The target is Immunity protein 22 from a Chitinophagaceae bacterium, or possibly one domain of it. The site is an exposed strand with its neighboring loops and helices, rich in acidic side chains. The binder is a nanobody of 115 residues, numbered sequentially rather than by an antibody scheme.

Target sequence: MTQLSAFWLARFDNEQDLINYIEYHHDAAGNATCPFDAALGGHGYDADYLECVYTDPEDLVHETGDFSYAEHFGAALQEKVQAIGGEWNTLLMLTARKGAYNDFLFGAEPAESPAPHLRFVESFVYEVTEQEDGIN

Starting binder: QVQLVESGGGLVQAGGSLRLSCAASGFTIRTRIMYWYRQAPGKEREWVAAIGTGGGSTEYADSVKGRFTISRDNAKNTVYLQMNSLKPEDTAVYYCYVRRGGGYWGQGTQVTVSA

Predicted complex (target, then binder):
Amino acid sequence: MTQLSAFWLARFDNEQDLINYIEYHHDAAGNATCPFDAALGGHGYDADYLECVYTDPEDLVHETGDFSYAEHFGAALQEKVQAIGGEWNTLLMLTARKGAYNDFLFGAEPAESPAPHLRFVESFVYEVTEQEDGIN
Amino acid sequence: QVQLVESGGGLVQAGGSLRLSCAASGFTIRTRIMYWYRQAPGKEREWVAAIGTGGGSTEYADSVKGRFTISRDNAKNTVYLQMNSLKPEDTAVYYCYVRRGGGYWGQGTQVTVSA
Repeated sequence: MTQLSAFWLARFDNEQDLINYIEYHHDAAGNATCPFDAALGGHGYDADYLECVYTDPEDLVHETGDFSYAEHFGAALQEKVQAIGGEWNTLLMLTARKGAYNDFLFGAEPAESPAPHLRFVESFVYEVTEQEDGIN
Repeated sequence: QVQLVESGGGLVQAGGSLRLSCAASGFTIRTRIMYWYRQAPGKEREWVAAIGTGGGSTEYADSVKGRFTISRDNAKNTVYLQMNSLKPEDTAVYYCYVRRGGGYWGQGTQVTVSA
């Protein structure tokens, strides 16, 4: 099964700001909105496949292995995060499965934003077996 | 400080039910996939269940599928394992787990299922 995991660096003043960024909220008209979804193009991503690390900037590069399926991308992700550098305290991962959840990521241009400071890192495409298929 | 504290274990007769809880502190579970594992005497620790960050996606080991239900309450920062139709082979220490800092385990809670 073909999967893609897309990664972003970000910086938030506190963890609640991260939570507010990735959660859906209802606006005055009753529409469900999410700032991160808007940054992705408003596709309505499945949040069950969004994972985040929120930690001190000096520790972030050491937590690149904390994501599901990191055996496929963890070393490469760590190198990319190190190369970008900067004072990031957040790493977001959104995973897609071809023809299933978050499929729009296979064709989408990566989102970036100055507010919050959202920096695209990389998308990793990899194959998973039935034995790995357990939200791992 | 990161902490996972399991509770709700105990002694139960075969066919009975138990509900385990895992209270997390020092981080929010909202952004993490959460797991239950178990370790029977003399055996290796084995995966039991996993739940996605929003609680909509769940997966189970074949040995517990249909009998166990994992759930989460993100507002309470807590994960649950409802165990029904318990069998003696379910006897184990049950651990909550999160892939944080290379992996963090709770201290475990003992479940004993008598024949």

At the start, the binder's CDR1 lies against the target's strand at C52 and reaches helix residues E15 and I19. CDR2 gathers around the target's D48, while CDR3 meets its D66. Each variant is compared with the baseline, meaning the best design so far. All structures and outcomes here come from computation, not experiment.

## Variant 1: A50M

Say we engineer A50M into the binder. Gain, loss, or no real change in binding?

Prediction: Loss. The binder's A50, in CDR2, only grazes the target's G134 and I135. With methionine there, the model cannot place the binder reliably. The longer side chain may not fit, so alanine stays.

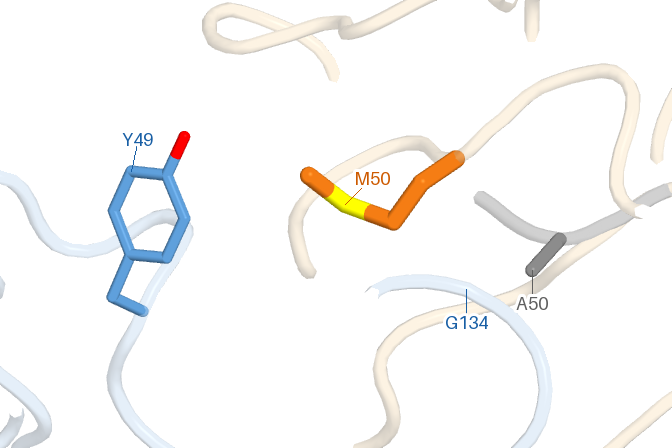
A50M beside the target's Y49 and G134, with the old side chain gray, the new one orange and target residues blue. Only one of the repeated predictions is pictured each time, with dashes for its possible hydrogen bonds; the text counts only contacts that most of the models share.

## Variant 2: S57G

Does S57G weaken or strengthen binding to the target?

Prediction: It weakens it. The binder's S57, also in CDR2, rests against the target's D48, hydrogen-bonds to it through the backbone, and bonds to Y49 as well. The glycine variant has no dependable pose and is dropped. Removing the side chain probably costs contact and loosens the loop.

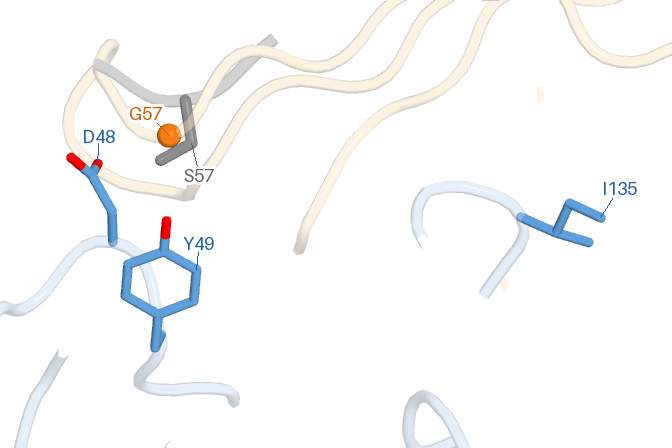
S57G with the target's D48, Y49 and I135.

## Variant 3: I33M

What's the likely effect of I33M?

Prediction: Likely no real change. In CDR1, isoleucine sits against the target's E51 and I135. Methionine keeps only the E51 contact, while the binder's R99 gains a hydrogen bond to the target's N136. These shifts may roughly cancel, and the baseline keeps isoleucine.

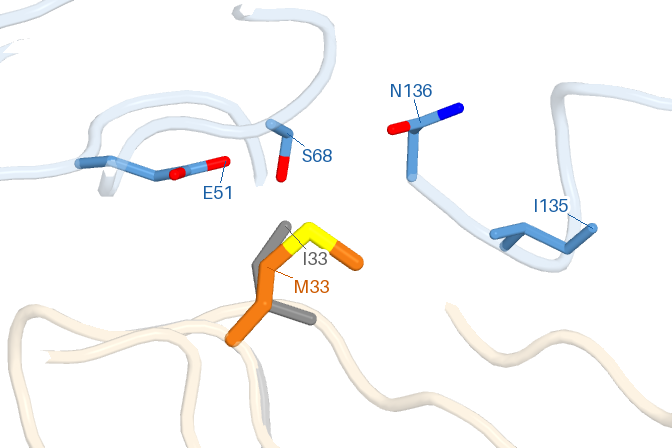
I33M with the target's E51, S68, I135 and N136.

## Variant 4: T31G and R99K

Might the variant with T31G and R99K be expected to bind more poorly?

Prediction: Yes, poorer binding is expected. The binder's T31 lies against the target's C52, and their backbones hydrogen-bond. Its R99, in CDR3, bonds to the target's backbone at G65 and F67 and leans on D66.

No convincing complex emerges, and neither change is kept. Glycine could loosen the strand pairing, and lysine offers fewer hydrogen-bond donors than arginine, but their effects can't be separated.

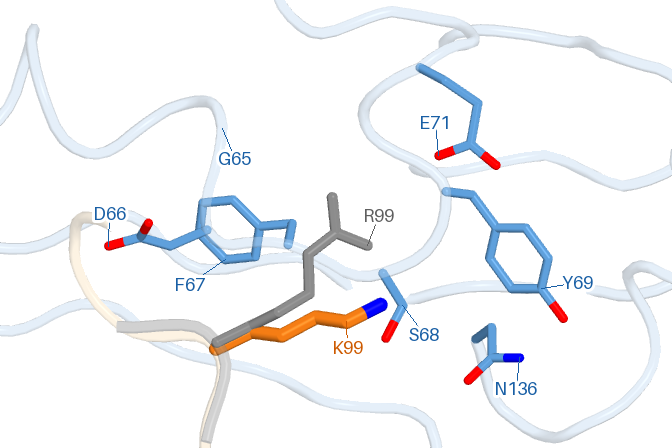
R99K overlaid on the baseline pose, near the target's G65, D66 and F67.

## Variant 5: T31V and S57R

Are T31V and S57R together tolerated without loss of affinity?

Prediction: Yes, and affinity even improves. Valine resembles threonine in shape and preserves both the backbone bond and the packing with the target's C52. Arginine keeps serine's contacts with the target's D48 and trades the Y49 hydrogen bond for packing against Y49 and I135.

Elsewhere, the binder's R32 gains a salt bridge to the target's E63, and binder residues Y35 and A50 settle against the target's I135. Arginine's reach and charge plausibly suit this acidic patch, though neither change is tested alone. Both enter the baseline.

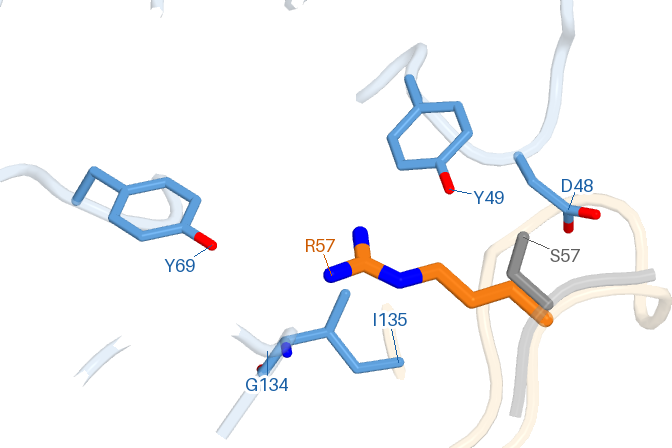
S57R with the target's D48, Y49 and I135.

## Variant 6: R99E

How would R99E change the interaction with the target?

Prediction: It would weaken it sharply. In this baseline, the binder's R99 rests on the target's D66. Glutamate puts a negative charge near that aspartate, and repulsion may explain why no reliable pose is found. Arginine stays.

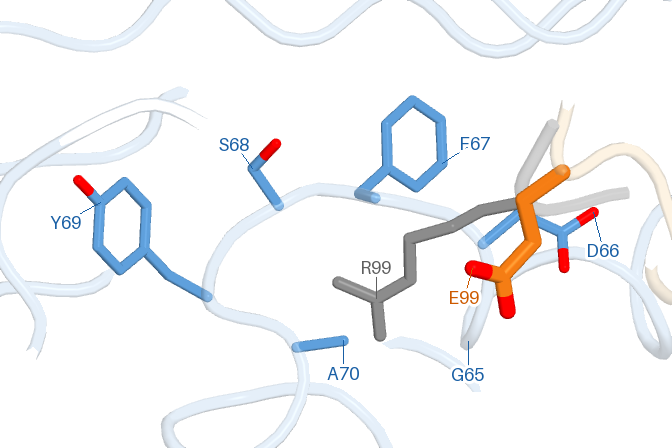
R99E beside the target's loop from G65 to Y69.

## Variant 7: R100F and G101A

Say we engineer R100F and G101A into CDR3. Gain, loss, or no real change in binding?

Prediction: A large loss. The binder's R100 only brushes the target's Y54, T55, E63 and D66, while its G101 makes a backbone hydrogen bond to D66. The variant's placement is uncertain, and both changes are discarded. Losing a positive charge among acids could matter, but the pair doesn't show which change is responsible.

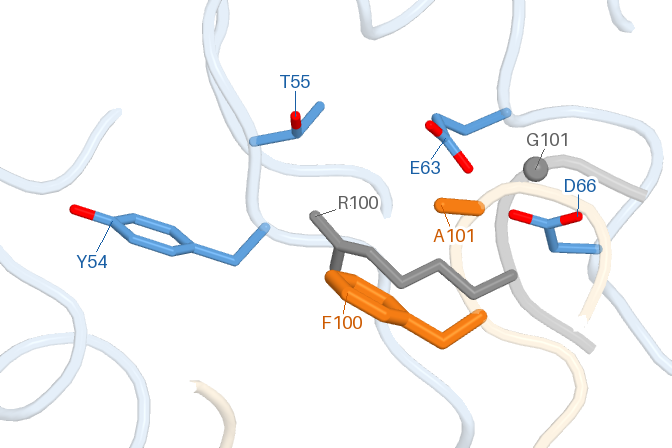
R100F and G101A with the target's Y54, T55, E63 and D66.

## Variant 8: G52F

Does G52F weaken or strengthen binding to the target?

Prediction: It strengthens it. This CDR2 glycine makes only glancing contact with the target's D48 and I135. Phenylalanine lies against D48, Y49 and G134, apparently filling unused space.

The binder's R32 gives up its salt bridge with the target's E63 to touch D66 and bond to its backbone. Binder residue W47, in the framework, takes over contact with the target's I135 from binder residues I33 and A50. G52F joins the baseline.

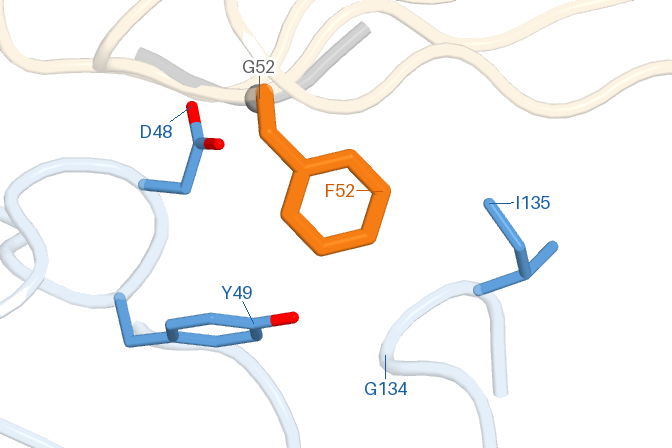
G52F with the target's D48, Y49, G134 and I135.

## Variant 9: V31E

What's the likely effect of V31E?

Prediction: Likely a large loss in binding. The binder's V31 pairs with the target's C52, near I19 and I22. With glutamate, the model finds no trustworthy pose. These nonpolar surroundings probably favor a compact, uncharged side chain, so valine stays.

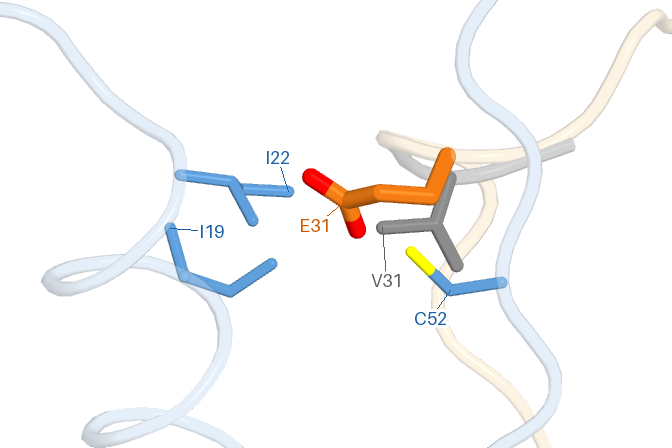
V31E overlaid on the baseline pose, with the target's I19, I22 and C52.

## Variant 10: R32G and F52I

Might the variant with R32G and F52I be expected to bind more poorly?

Prediction: Yes, much poorer binding is expected. The binder's R32 bonds to the target's backbone at C52 and D66, while its F52 covers the target's D48, Y49 and G134. Glycine removes the long polar side chain, and isoleucine replaces the flat ring with a smaller, branched group. Either could account for the unresolved pose, and neither is kept.

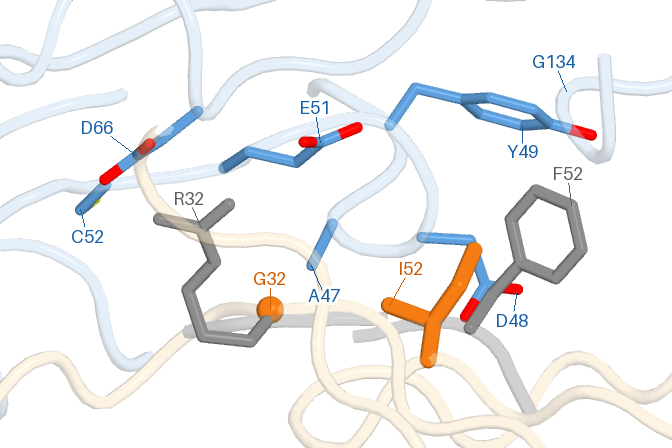
R32G and F52I overlaid on the baseline pose, with target residues including D48, Y49, C52 and D66.

## Variant 11: Y35P

Is Y35P tolerated without loss of affinity?

Prediction: No, much affinity is lost. At the end of CDR1, both tyrosine and proline touch the target's I135, and the binder's I33 even regains contact there. The contacts don't explain the drop. Proline may disturb the nanobody's own strand, since it cannot donate a backbone hydrogen bond. Tyrosine stays.

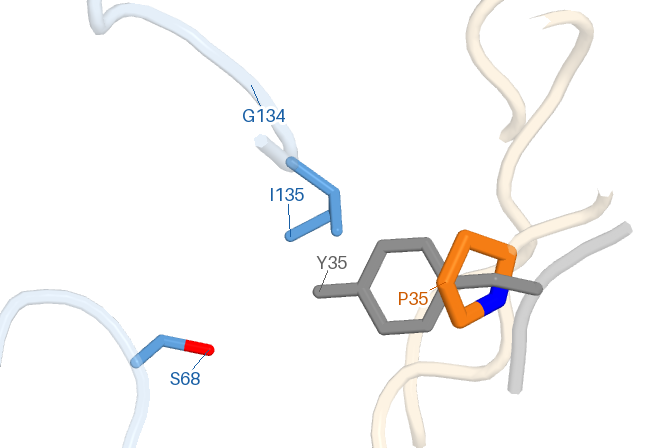
Y35P with the target's S68, G134 and I135.

## Variant 12: T53S

How would T53S change the interaction with the target?

Prediction: It would weaken it. In CDR2, threonine hydrogen-bonds to the target's backbone at A47, D48 and L50. Serine keeps only the L50 bond and rests against D48, while the binder's R32 stops packing against the target's D66. Threonine's extra methyl group may help seat this loop, and it is retained.

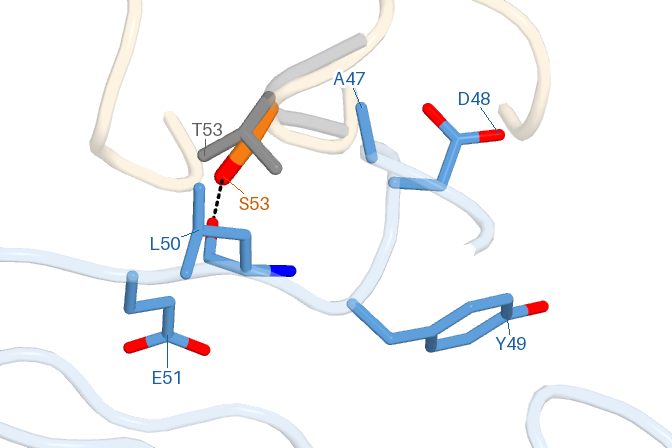
T53S beside the target's stretch from A47 to E51.

## Variant 13: R100Y

Say we engineer R100Y into the binder. Gain, loss, or no real change in binding?

Prediction: A large loss. By now, the binder's R100 forms a salt bridge with the target's E63. Tyrosine swaps it for a hydrogen bond to the backbone of the target's Y54. Binder residues T28, R32 and F52 also lose packing against the target's E15, D66 and Y49, respectively, though T28 gains a hydrogen bond to E15.

Along with the variant containing R100F, this suggests that an aromatic ring is a poor substitute for the charge. Arginine stays.

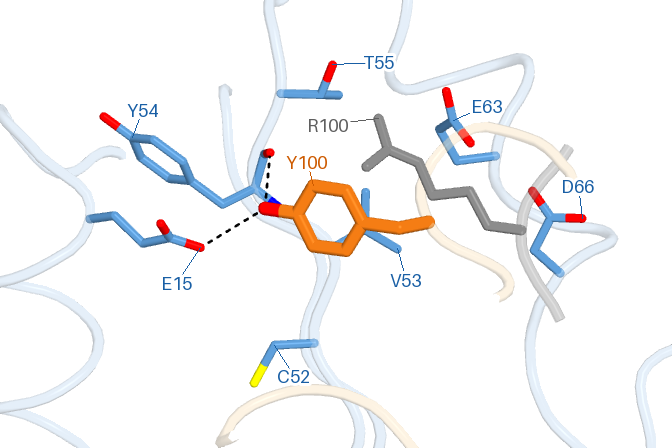
R100Y with target residues including Y54, E63 and D66.

## Variant 14: I33A and G56S

Do I33A and G56S together weaken or strengthen binding to the target?

Prediction: They weaken it greatly. The binder's I33 sits against the target's E51, and the backbone of its G56, in CDR2, bonds to the target's D48. The variant yields no credible pose and is set aside. Alanine may be too short to supply the packing that isoleucine and methionine offer, but serine's part is unknown.

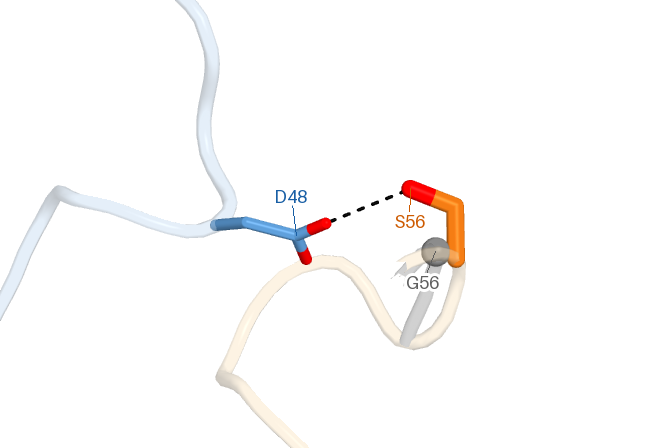
G56S with the target's D48.

## Variant 15: G101K

What's the likely effect of G101K?

Prediction: Likely a large gain in binding. Lysine preserves glycine's backbone bond to the target's D66, lies along E63, and forms salt bridges with D59 and E63. The binder's R32 loses its packing against the target's D66.

A long, positive side chain seems well matched to these helix acids. The result also suggests that glycine isn't required here, despite the earlier drop with R100F and G101A. G101K enters the baseline.

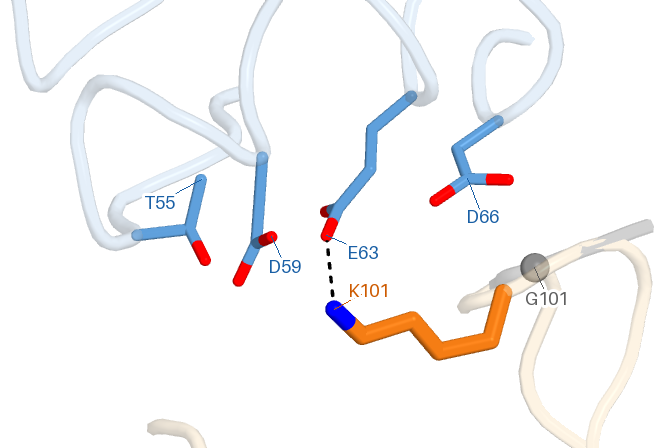
G101K with the target's T55, D59, E63 and D66.

## Variant 16: G56K

Might the G56K variant be expected to bind more poorly?

Prediction: No, it should bind better. Lysine keeps glycine's backbone bond to the target's D48 and adds no direct contact. The binder's R32 gains a salt bridge to the target's E51, while its T53 trades bonds to the target's A47 and D48 for packing against D48 and L50. The benefit may come from this resettling or from general attraction to the acidic surface. G56K is kept.

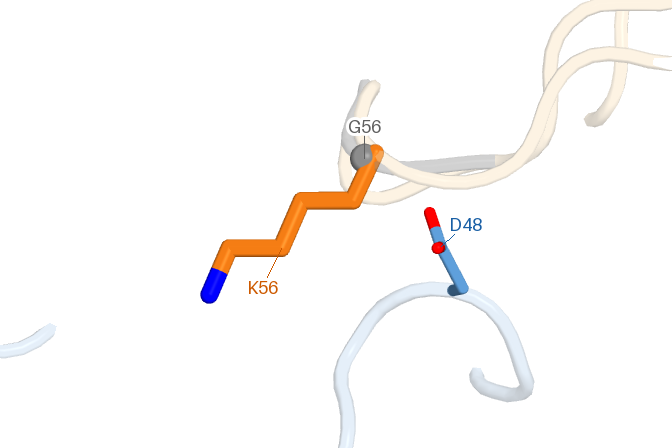
G56K with the target's D48.

## What this target wants

The best design carries T31V, G52F, G56K, S57R and G101K. It has a confidently modelled interface and is predicted to bind far better than the starting nanobody.

Final binder: QVQLVESGGGLVQAGGSLRLSCAASGFTIRVRIMYWYRQAPGKEREWVAAIFTGGKRTEYADSVKGRFTISRDNAKNTVYLQMNSLKPEDTAVYYCYVRRKGGYWGQGTQVTVSA

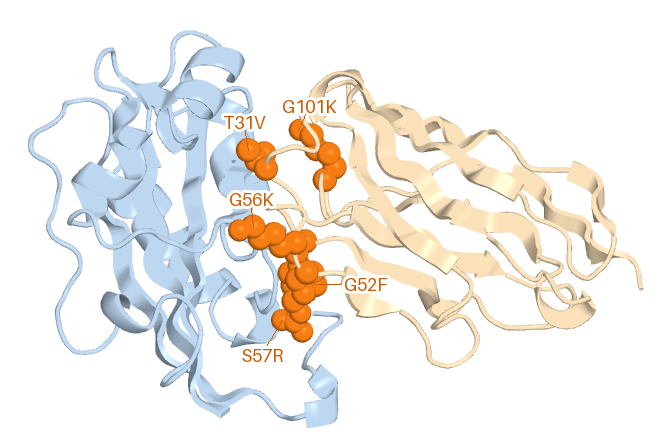
The final complex, with the target pale blue, the binder pale orange and the changed side chains as orange spheres.

The predictions favor long, positive side chains facing the target's acids. In CDR3, that means R99 against the target's D66, with R100 and K101 reaching its E63. In CDR1, R30 and R32 pair with the target's E23 and E51, though R30 is never varied and R32 never alone. In CDR2, the favored design has K56 and R57, the latter ending up in a salt bridge with the target's D133.

Backbone bonds and close packing appear to anchor those charges. The binder's residues 54 to 57 hold the target's D48 through their backbone, with an aromatic ring favored at binder position 52 and threonine at 53. Binder position 31 suits a compact, uncharged residue against the target's C52, and 33 accepts isoleucine or methionine against its E51.

On the binder, the predictions argue against glutamate at 31 or 99, an aromatic ring at 100, methionine at 50, proline at 35, and trimming 53 to serine or 57 to glycine.